Student: Which surface of the target, a MEKHLA domain-containing protein from Vibrio, does this minibinder cover?

The target sequence is MKNVDLNNPFFIEHGKIIAQNYKSYFGHDLCNTTHEHIIQDLWQAPFAILSHGNQSDPIFNFGNETALKLFEMDFEDLTKLPSKYSAEPMVQEERDHLLQRVSQHGYIDDYCGIRIASTGRRFKLKNAIVFNLVDNNQQYYGQAAILKEWTYL

The starting binder is MKMSFEELLEMFKEKNFTEKDVKELLRKSEEAGLSEEQQDRILKVFYEFLKEYFKKGGSYPFGLTGQDLFDVALKNFLKSQ

A model of the two together, with the target as the first chain:
Amino acid sequence: MKNVDLNNPFFIEHGKIIAQNYKSYFGHDLCNTTHEHIIQDLWQAPFAILSHGNQSDPIFNFGNETALKLFEMDFEDLTKLPSKYSAEPMVQEERDHLLQRVSQHGYIDDYCGIRIASTGRRFKLKNAIVFNLVDNNQQYYGQAAILKEWTYL
Amino acid sequence: MKMSFEELLEMFKEKNFTEKDVKELLRKSEEAGLSEEQQDRILKVFYEFLKEYFKKGGSYPFGLTGQDLFDVALKNFLKSQ
């Protein structure tokens, strides 16, 4: 299932950015570091990790092994997928509220929403963590999600 | 003076909007019944909003896009007219 070179400089830096931002918001490490590069620990994590880039129509730029299994995609396909196609449409009021919460806090730790795997299989997230990513220059880099619990619909 | 499409595109490219994205902003503004002057004004207002939004640590939550932010800005703009 692994279609990614984790020794690629982009992913090495990407893993650091995810981990740094997670710790900044939540005060503890996302994973115990057992490898030289945190991205290797994130790849093997028992929970799903996803992220998207800084485009105005965001595109996924990483999904670990657990995320690939959950969304039933290989890495190449996931990293070409606009994030909007992985979710059911929101009503306007729910959307506005979500945007307000993210702008106020930089993260959401109780997100519940319906996602759609590539096969059309629907699942509902429970208490998903979503947090903003900035790079080492404090520039908007994207957003990451941590998915630990879900219910198939 | 109304900005040209190329000027708008250059401005919004800085915020990672594509040409297609900018055309959609204009289409929504026109569909809402805004005059050319109002269309120019809402796009400038939205650009300034984007600058402040990301400066304060904003992002696009999963499933949402810059179009969603614009929908909010457009709604508020229409209320103020």

Tutor: It covers a patch of strands, the target's loop from Asn54 to Pro58, and a helix bearing Arg95, Leu98 and Leu99. All structures and binding changes here come from computational predictions of the interface, not measurements.

Student: Round one gives the binder lysine in place of Tyr60, isoleucine in place of Leu64 and glutamine in place of Leu69. What did those touch?

Tutor: Tyr60 packs against the target's Gln55, Ser56, Pro58 and Tyr140, Leu64 against its Arg95, Leu98 and Leu99, and Leu69 against its Leu99. The variant ranks far worse, with no reliable placement. Lost hydrophobic contact may contribute.

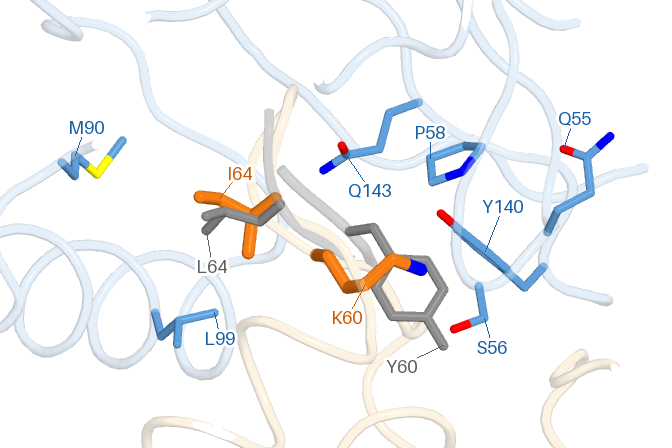
Lysine in place of Tyr60 and isoleucine in place of Leu64 (old side chains gray, new orange) near target Pro58, Leu99 and Tyr140 (blue). Only one of the repeated predictions is pictured each time, with dashes for its possible hydrogen bonds; only those that persist from model to model count as bonds in the text.

Student: What about leucine in place of Phe62, isoleucine in place of Gly63 and valine in place of Leu64?

Tutor: Phe62 nestles among the target's Leu50, His52, Phe60, Val130 and Ala145, Gly63's backbone hydrogen-bonds to target Ser83, and Leu64 meets the target helix. The modelled interaction gets much weaker, and the pose uncertain. Perhaps leucine underfills the pocket, or isoleucine strains the loop.

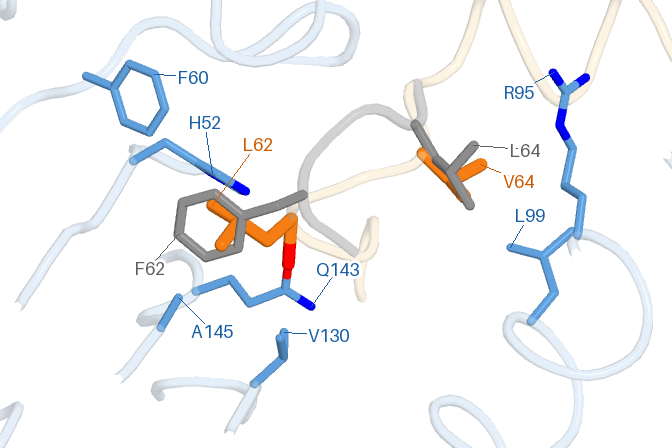
Leucine in place of Phe62 and valine in place of Leu64, with target Phe60, Leu99 and Val130.

Student: And phenylalanine in place of Tyr53, alone?

Tutor: Tyr53 rests against the target's Ser103. The mutation is predicted to diminish binding sharply, leaving no dependable pose. The hydroxyl seems to matter, though that contact doesn't explain why.

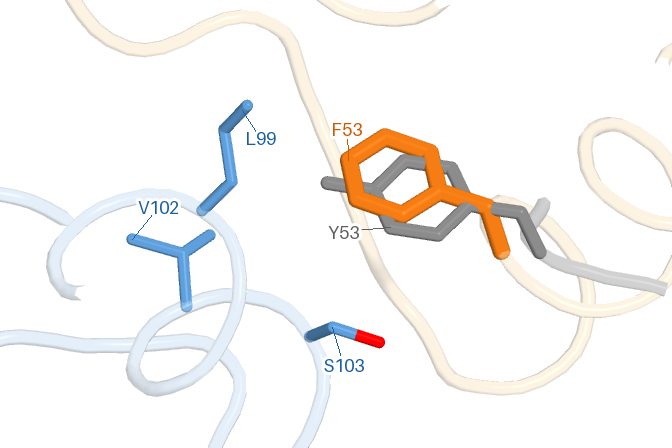
Phenylalanine in place of Tyr53, beside target Leu99, Val102 and Ser103.

Student: Round four has glutamate in place of Asn16, tyrosine in place of Phe54 and methionine in place of Phe62.

Tutor: Asn16 hydrogen-bonds to the target's Asn54 and Ser56, Phe54 touches its Tyr140, and Phe62 fills the pocket. This underperforms badly in silico, without a trustworthy pose. Flexible methionine may substitute poorly for a flat ring.

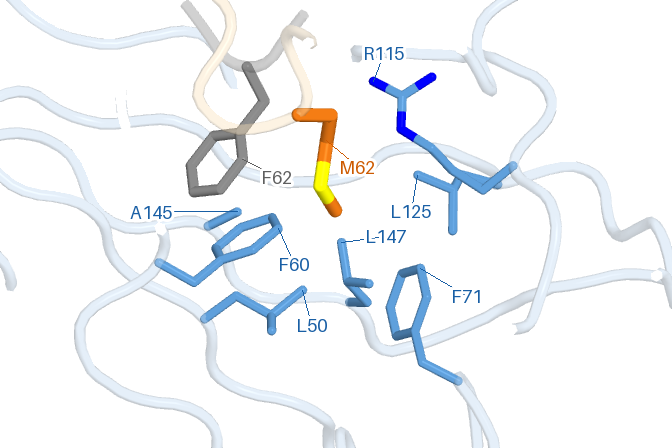
Methionine in place of Phe62, with target Leu50, Phe60 and Ala145.

Student: Suppose we take threonine in place of Phe17, arginine in place of Asp21 and tyrosine in place of Phe62?

Tutor: Phe17 leans on the target's Ser56, Asp21 hydrogen-bonds to it, and Phe62 sits in the pocket. Together they are predicted to destabilize the complex greatly, and the placement is unclear. Burying a hydroxyl could be costly, but no mutation is isolated.

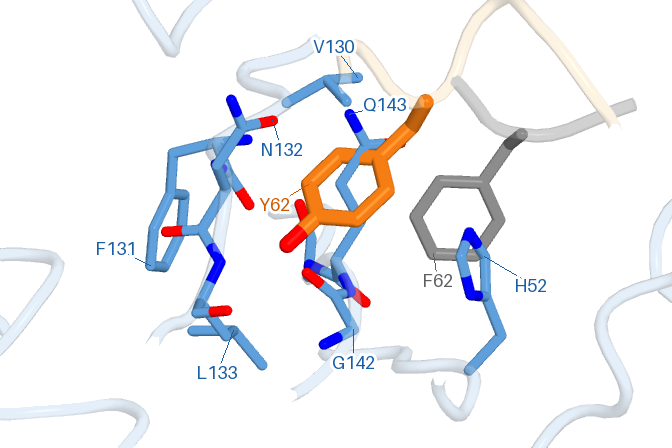
Tyrosine in place of Phe62, overlaid on the earlier pose, near target His52, Val130 and Gln143.

Student: How does glutamine in place of Leu64 fare?

Tutor: Leu64 lies against the target's Arg95, Leu98 and Leu99. The variant ranks worse and finds no convincing pose. A polar amide probably suits that greasy patch poorly.

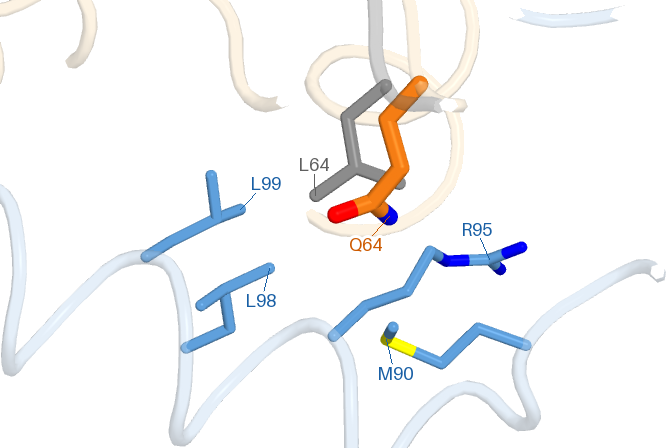
Glutamine in place of Leu64, with target Arg95, Leu98 and Leu99.

Student: Round seven pairs tryptophan in place of Tyr53 with aspartate in place of Ser59.

Tutor: Tyr53 meets the target's Ser103, while Ser59 hydrogen-bonds to its Asn132 and Gln143. The modelled interaction gets far weaker, with the docking unresolved. Added bulk or a partly buried charge might be responsible.

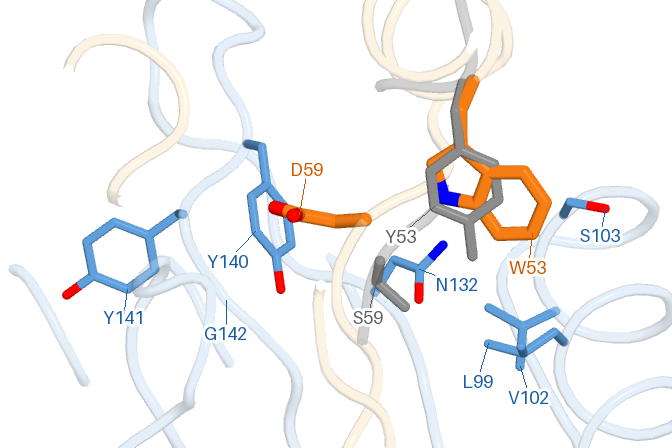
Tryptophan in place of Tyr53 and aspartate in place of Ser59, overlaid on the earlier pose, near target Ser103 and Asn132.

Student: What happens with glycine in place of Ser59?

Tutor: Besides making those hydrogen bonds, Ser59 packs against the target's Asn132 and Tyr140. The variant outperforms the start in silico and becomes the parent sequence. Gly59 only grazes the target's Val102, Asn132 and Tyr140, so contacts don't explain the gain. Glycine may let the loop settle more comfortably.

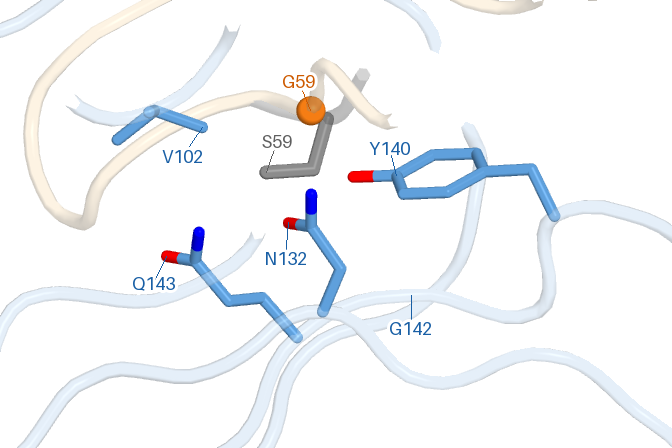
Glycine in place of Ser59, with target Val102, Asn132 and Tyr140.

Student: From there, proline in place of Gly59 and phenylalanine in place of Leu64?

Tutor: Gly59 makes little contact, while Leu64 now reaches the target's Met90 as well as its helix. The pair ranks far worse, with no credible pose. Proline may restrict the loop, or the ring may crowd the helix.

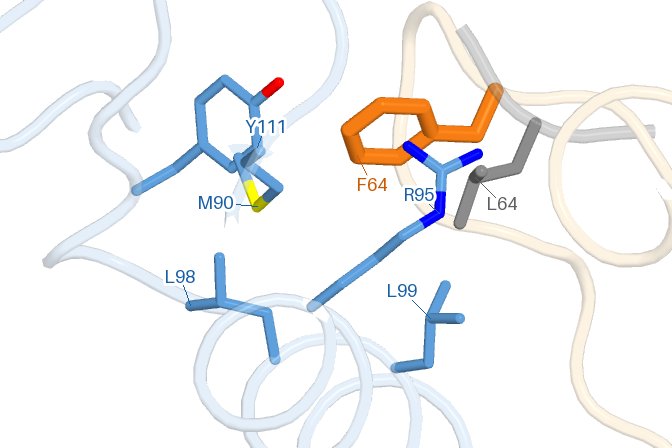
Phenylalanine in place of Leu64, near target Met90, Arg95 and Leu99.

Student: Round ten brings alanine in place of Asn16, leucine in place of Asp21 and glycine in place of Lys75.

Tutor: Asn16 and Asp21 hydrogen-bond to the target's Asn54–Ser56 stretch, and Lys75 touches its Gln92. Predicted binding diminishes steeply, and the arrangement is uncertain. Removing polar side chains plausibly loosens the hold on that loop.

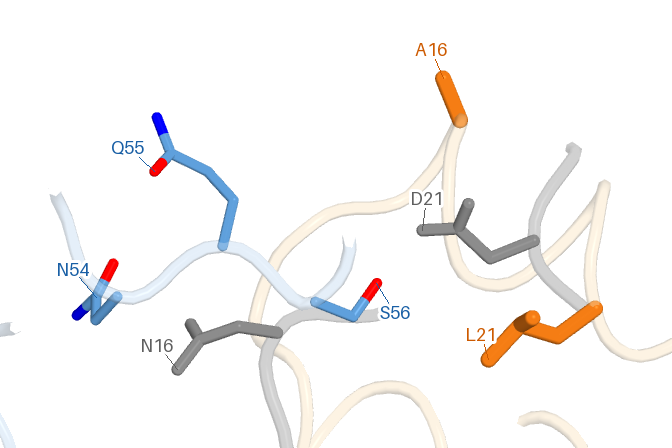
Alanine in place of Asn16 and leucine in place of Asp21, overlaid on the earlier pose, by target Asn54 and Ser56.

Student: And asparagine in place of Gly58, alanine in place of Gly66 and asparagine in place of Val72?

Tutor: The glycines make backbone hydrogen bonds to the target's Asn132 and Ser56, respectively, and Val72 brushes its helix. The variant underperforms heavily in silico and lacks a settled pose. Such close backbone approaches may leave little room for side chains.

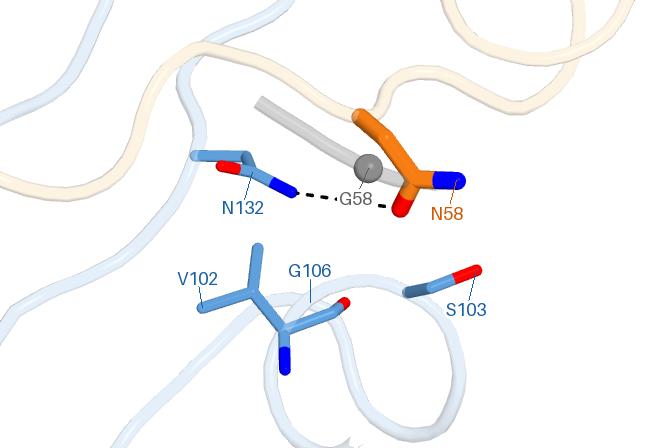
Asparagine in place of Gly58, near target Val102, Ser103 and Asn132.

Student: What of lysine in place of Glu14 with isoleucine in place of Tyr60?

Tutor: Glu14 has no lasting target contact. Tyr60 packs along the target's loop and Tyr140, and its backbone hydrogen-bonds to target His52 and Tyr140. The pair is predicted to stabilize the complex, so both join the parent sequence. Lys14 makes no steady contact either, and Ile60 keeps the backbone bonds and the packing on target Ser56 and Pro58. Elsewhere, Phe62 loses a backbone bond to target Arg115, and Leu64 leaves target Leu98. The ring appears dispensable, but the contacts don't account for the gain.

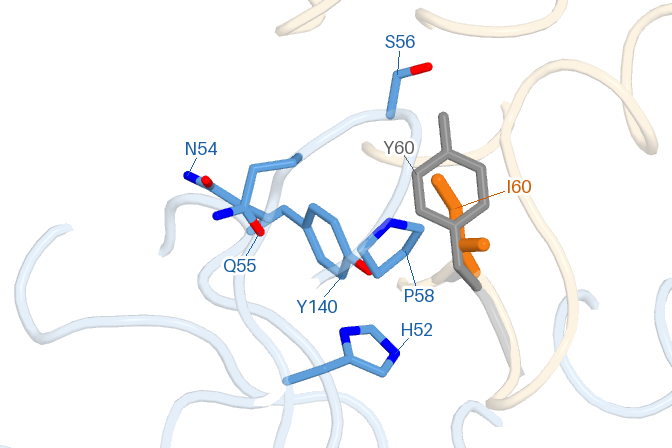
Isoleucine in place of Tyr60, with target His52, Ser56, Pro58 and Tyr140.

Student: Round thirteen has asparagine in place of Asp21, lysine in place of Phe62 and isoleucine in place of Leu69.

Tutor: These contact the target's Ser56, pocket and Leu99, respectively. The result ranks far below the parent sequence, with no firm placement. A charge in the largely hydrophobic pocket is a likely suspect.

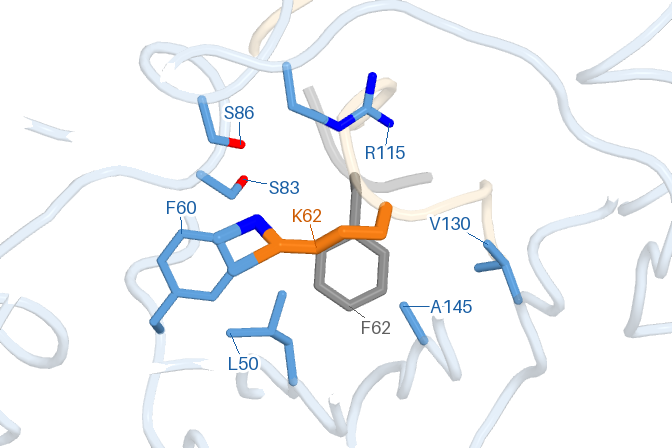
Lysine in place of Phe62, near target Leu50, Phe60 and Val130.

Student: How about leucine in place of Met3?

Tutor: Met3, in a loop at the binder's beginning, has no persistent target contact. The modelled interaction gets much weaker. Leu3 has none either, so the interface offers no explanation.

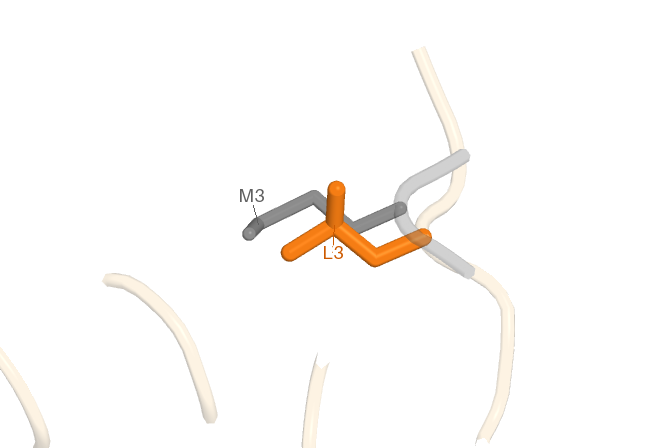
Leucine in place of Met3, with no target residue close enough to draw.

Student: Then arginine in place of Ile60, arginine in place of Leu64 and serine in place of Gly66?

Tutor: Ile60 touches the target's Ser56 and Pro58, Leu64 its Arg95 and Leu99, and Gly66 bonds to its Ser56 backbone. These mutations are predicted to destabilize the complex severely, leaving the pose in doubt. Arg64 might be repelled by target Arg95.

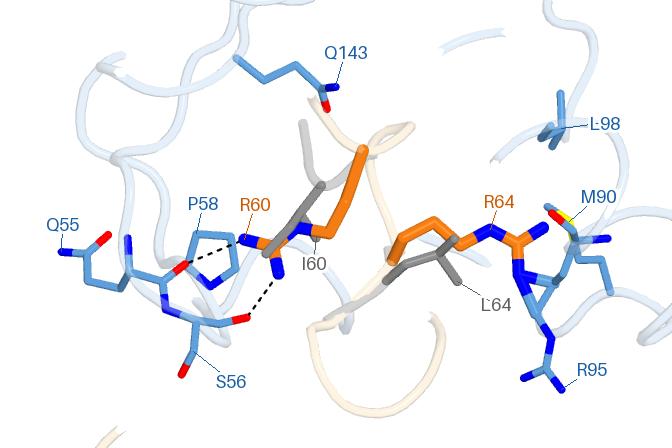
Arginine in place of both Ile60 and Leu64, near target Pro58, Met90 and Arg95.

Student: Round sixteen puts glutamate in place of Phe17, tyrosine in place of Gly57 and arginine in place of Asp71.

Tutor: Phe17 touches the target's Ser56, Gly57's backbone bonds to its Asn132, and Asp71 forms a salt bridge with its Arg95. In silico this greatly underperforms, and no clear pose emerges. Reversing the bridge's charge could contribute.

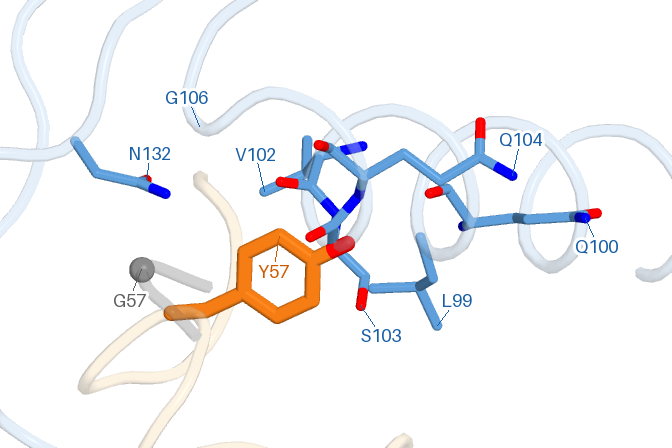
Tyrosine in place of Gly57, overlaid on the earlier pose, near target Val102, Ser103 and Asn132.

Student: What about arginine in place of Pro61 and proline in place of Leu69?

Tutor: Both rest on the target's Leu99, Pro61 also on its Leu98. The variant ranks much worse, with no reliable pose. Arginine brings charge to a nonpolar patch, and proline may break the binder's helix.

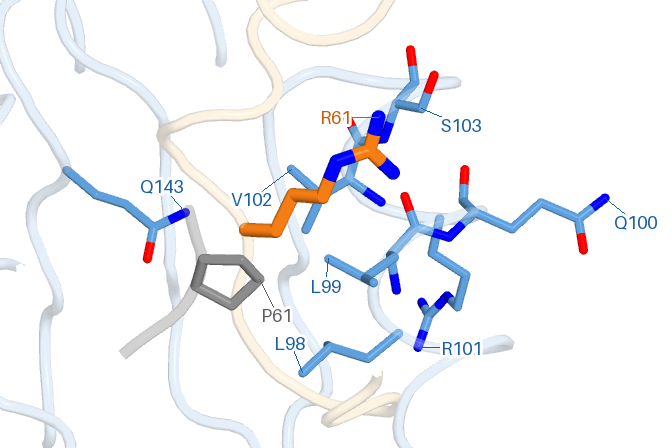
Arginine in place of Pro61, overlaid on the earlier pose, by target Leu98, Leu99 and Val102.

Student: And valine in place of Ile60, serine in place of Pro61 and glutamate in place of Asp71?

Tutor: Ile60 lies on the target's loop, Pro61 on its helix leucines, and Asp71 pairs with its Arg95. The set is predicted to diminish binding markedly, and the docking is doubtful. Losing proline's rigidity and nonpolar surface may matter.

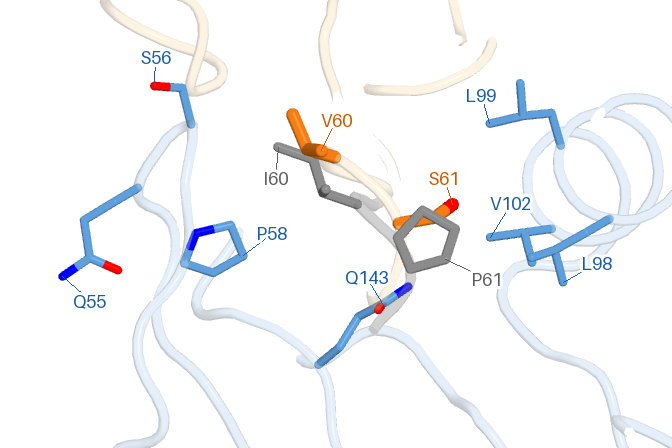
Valine in place of Ile60 and serine in place of Pro61, with target Pro58, Leu98 and Leu99.

Student: Round nineteen has phenylalanine in place of Lys15, phenylalanine in place of Leu43 and aspartate in place of Asn76.

Tutor: All sit in binder helices without steady target contact. The combination is predicted to boost binding and becomes the parent sequence. Phe15 skims the target's Asn54 and Ser56, while Phe43 and Asp76 still make no steady contact. Asn16 gains packing on target Gln55 and a backbone bond to target Ser56, though Asp21 nears the like-charged target Asp57. The binder may sit better against that loop, but no single mutation can be credited.

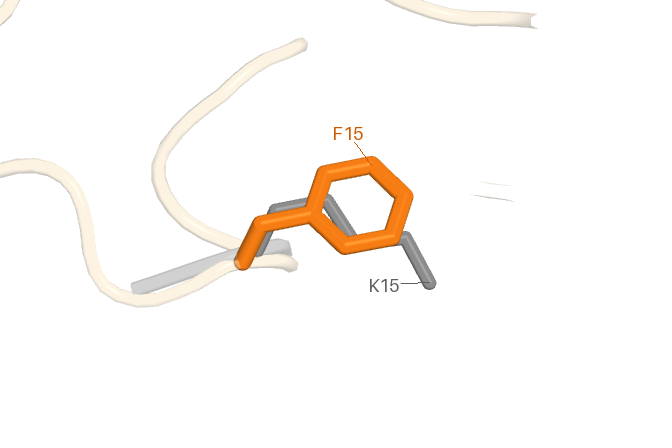
Phenylalanine in place of Lys15, with no target residue near enough to draw.

Student: Which design is best overall?

Tutor: That one, carrying Lys14, Phe15, Phe43, Gly59, Ile60 and Asp76. It ranks far better than the start, with a confidently predicted interface.

Its sequence is MKMSFEELLEMFKKFNFTEKDVKELLRKSEEAGLSEEQQDRIFKVFYEFLKEYFKKGGGIPFGLTGQDLFDVALKDFLKSQ

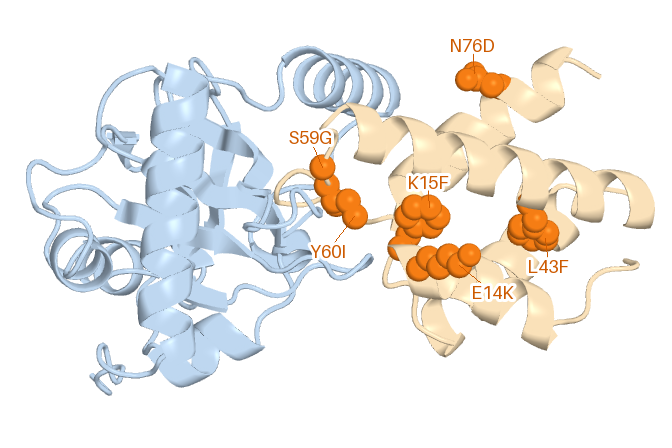
The final complex, target pale blue and binder pale orange, with side chains that differ from the start as orange spheres.

Student: So what does this target want from a binder?

Tutor: The predictions favor a binder loop that sets Phe62 into the pocket on the target's strands, with nonpolar Pro61 and Leu64, plus Leu69 nearby, against target Leu99. They favor glycine at binder position 59, accept isoleucine at 60, and prefer tyrosine to phenylalanine at 53. Binder Asn16, Asp21 and Gly66 hydrogen-bond to the target's Asn54–Ser56 stretch, acidic Asp68 and Asp71 pair with target Arg95, and Lys75 with target Asp96.

They disfavor polar or charged replacements at the hydrophobic contacts, substitutes for Phe62 and larger residues at the binder's interface glycines, although most of that evidence comes from combined mutations. Even positions away from the interface, such as binder Met3, can be sensitive in the model.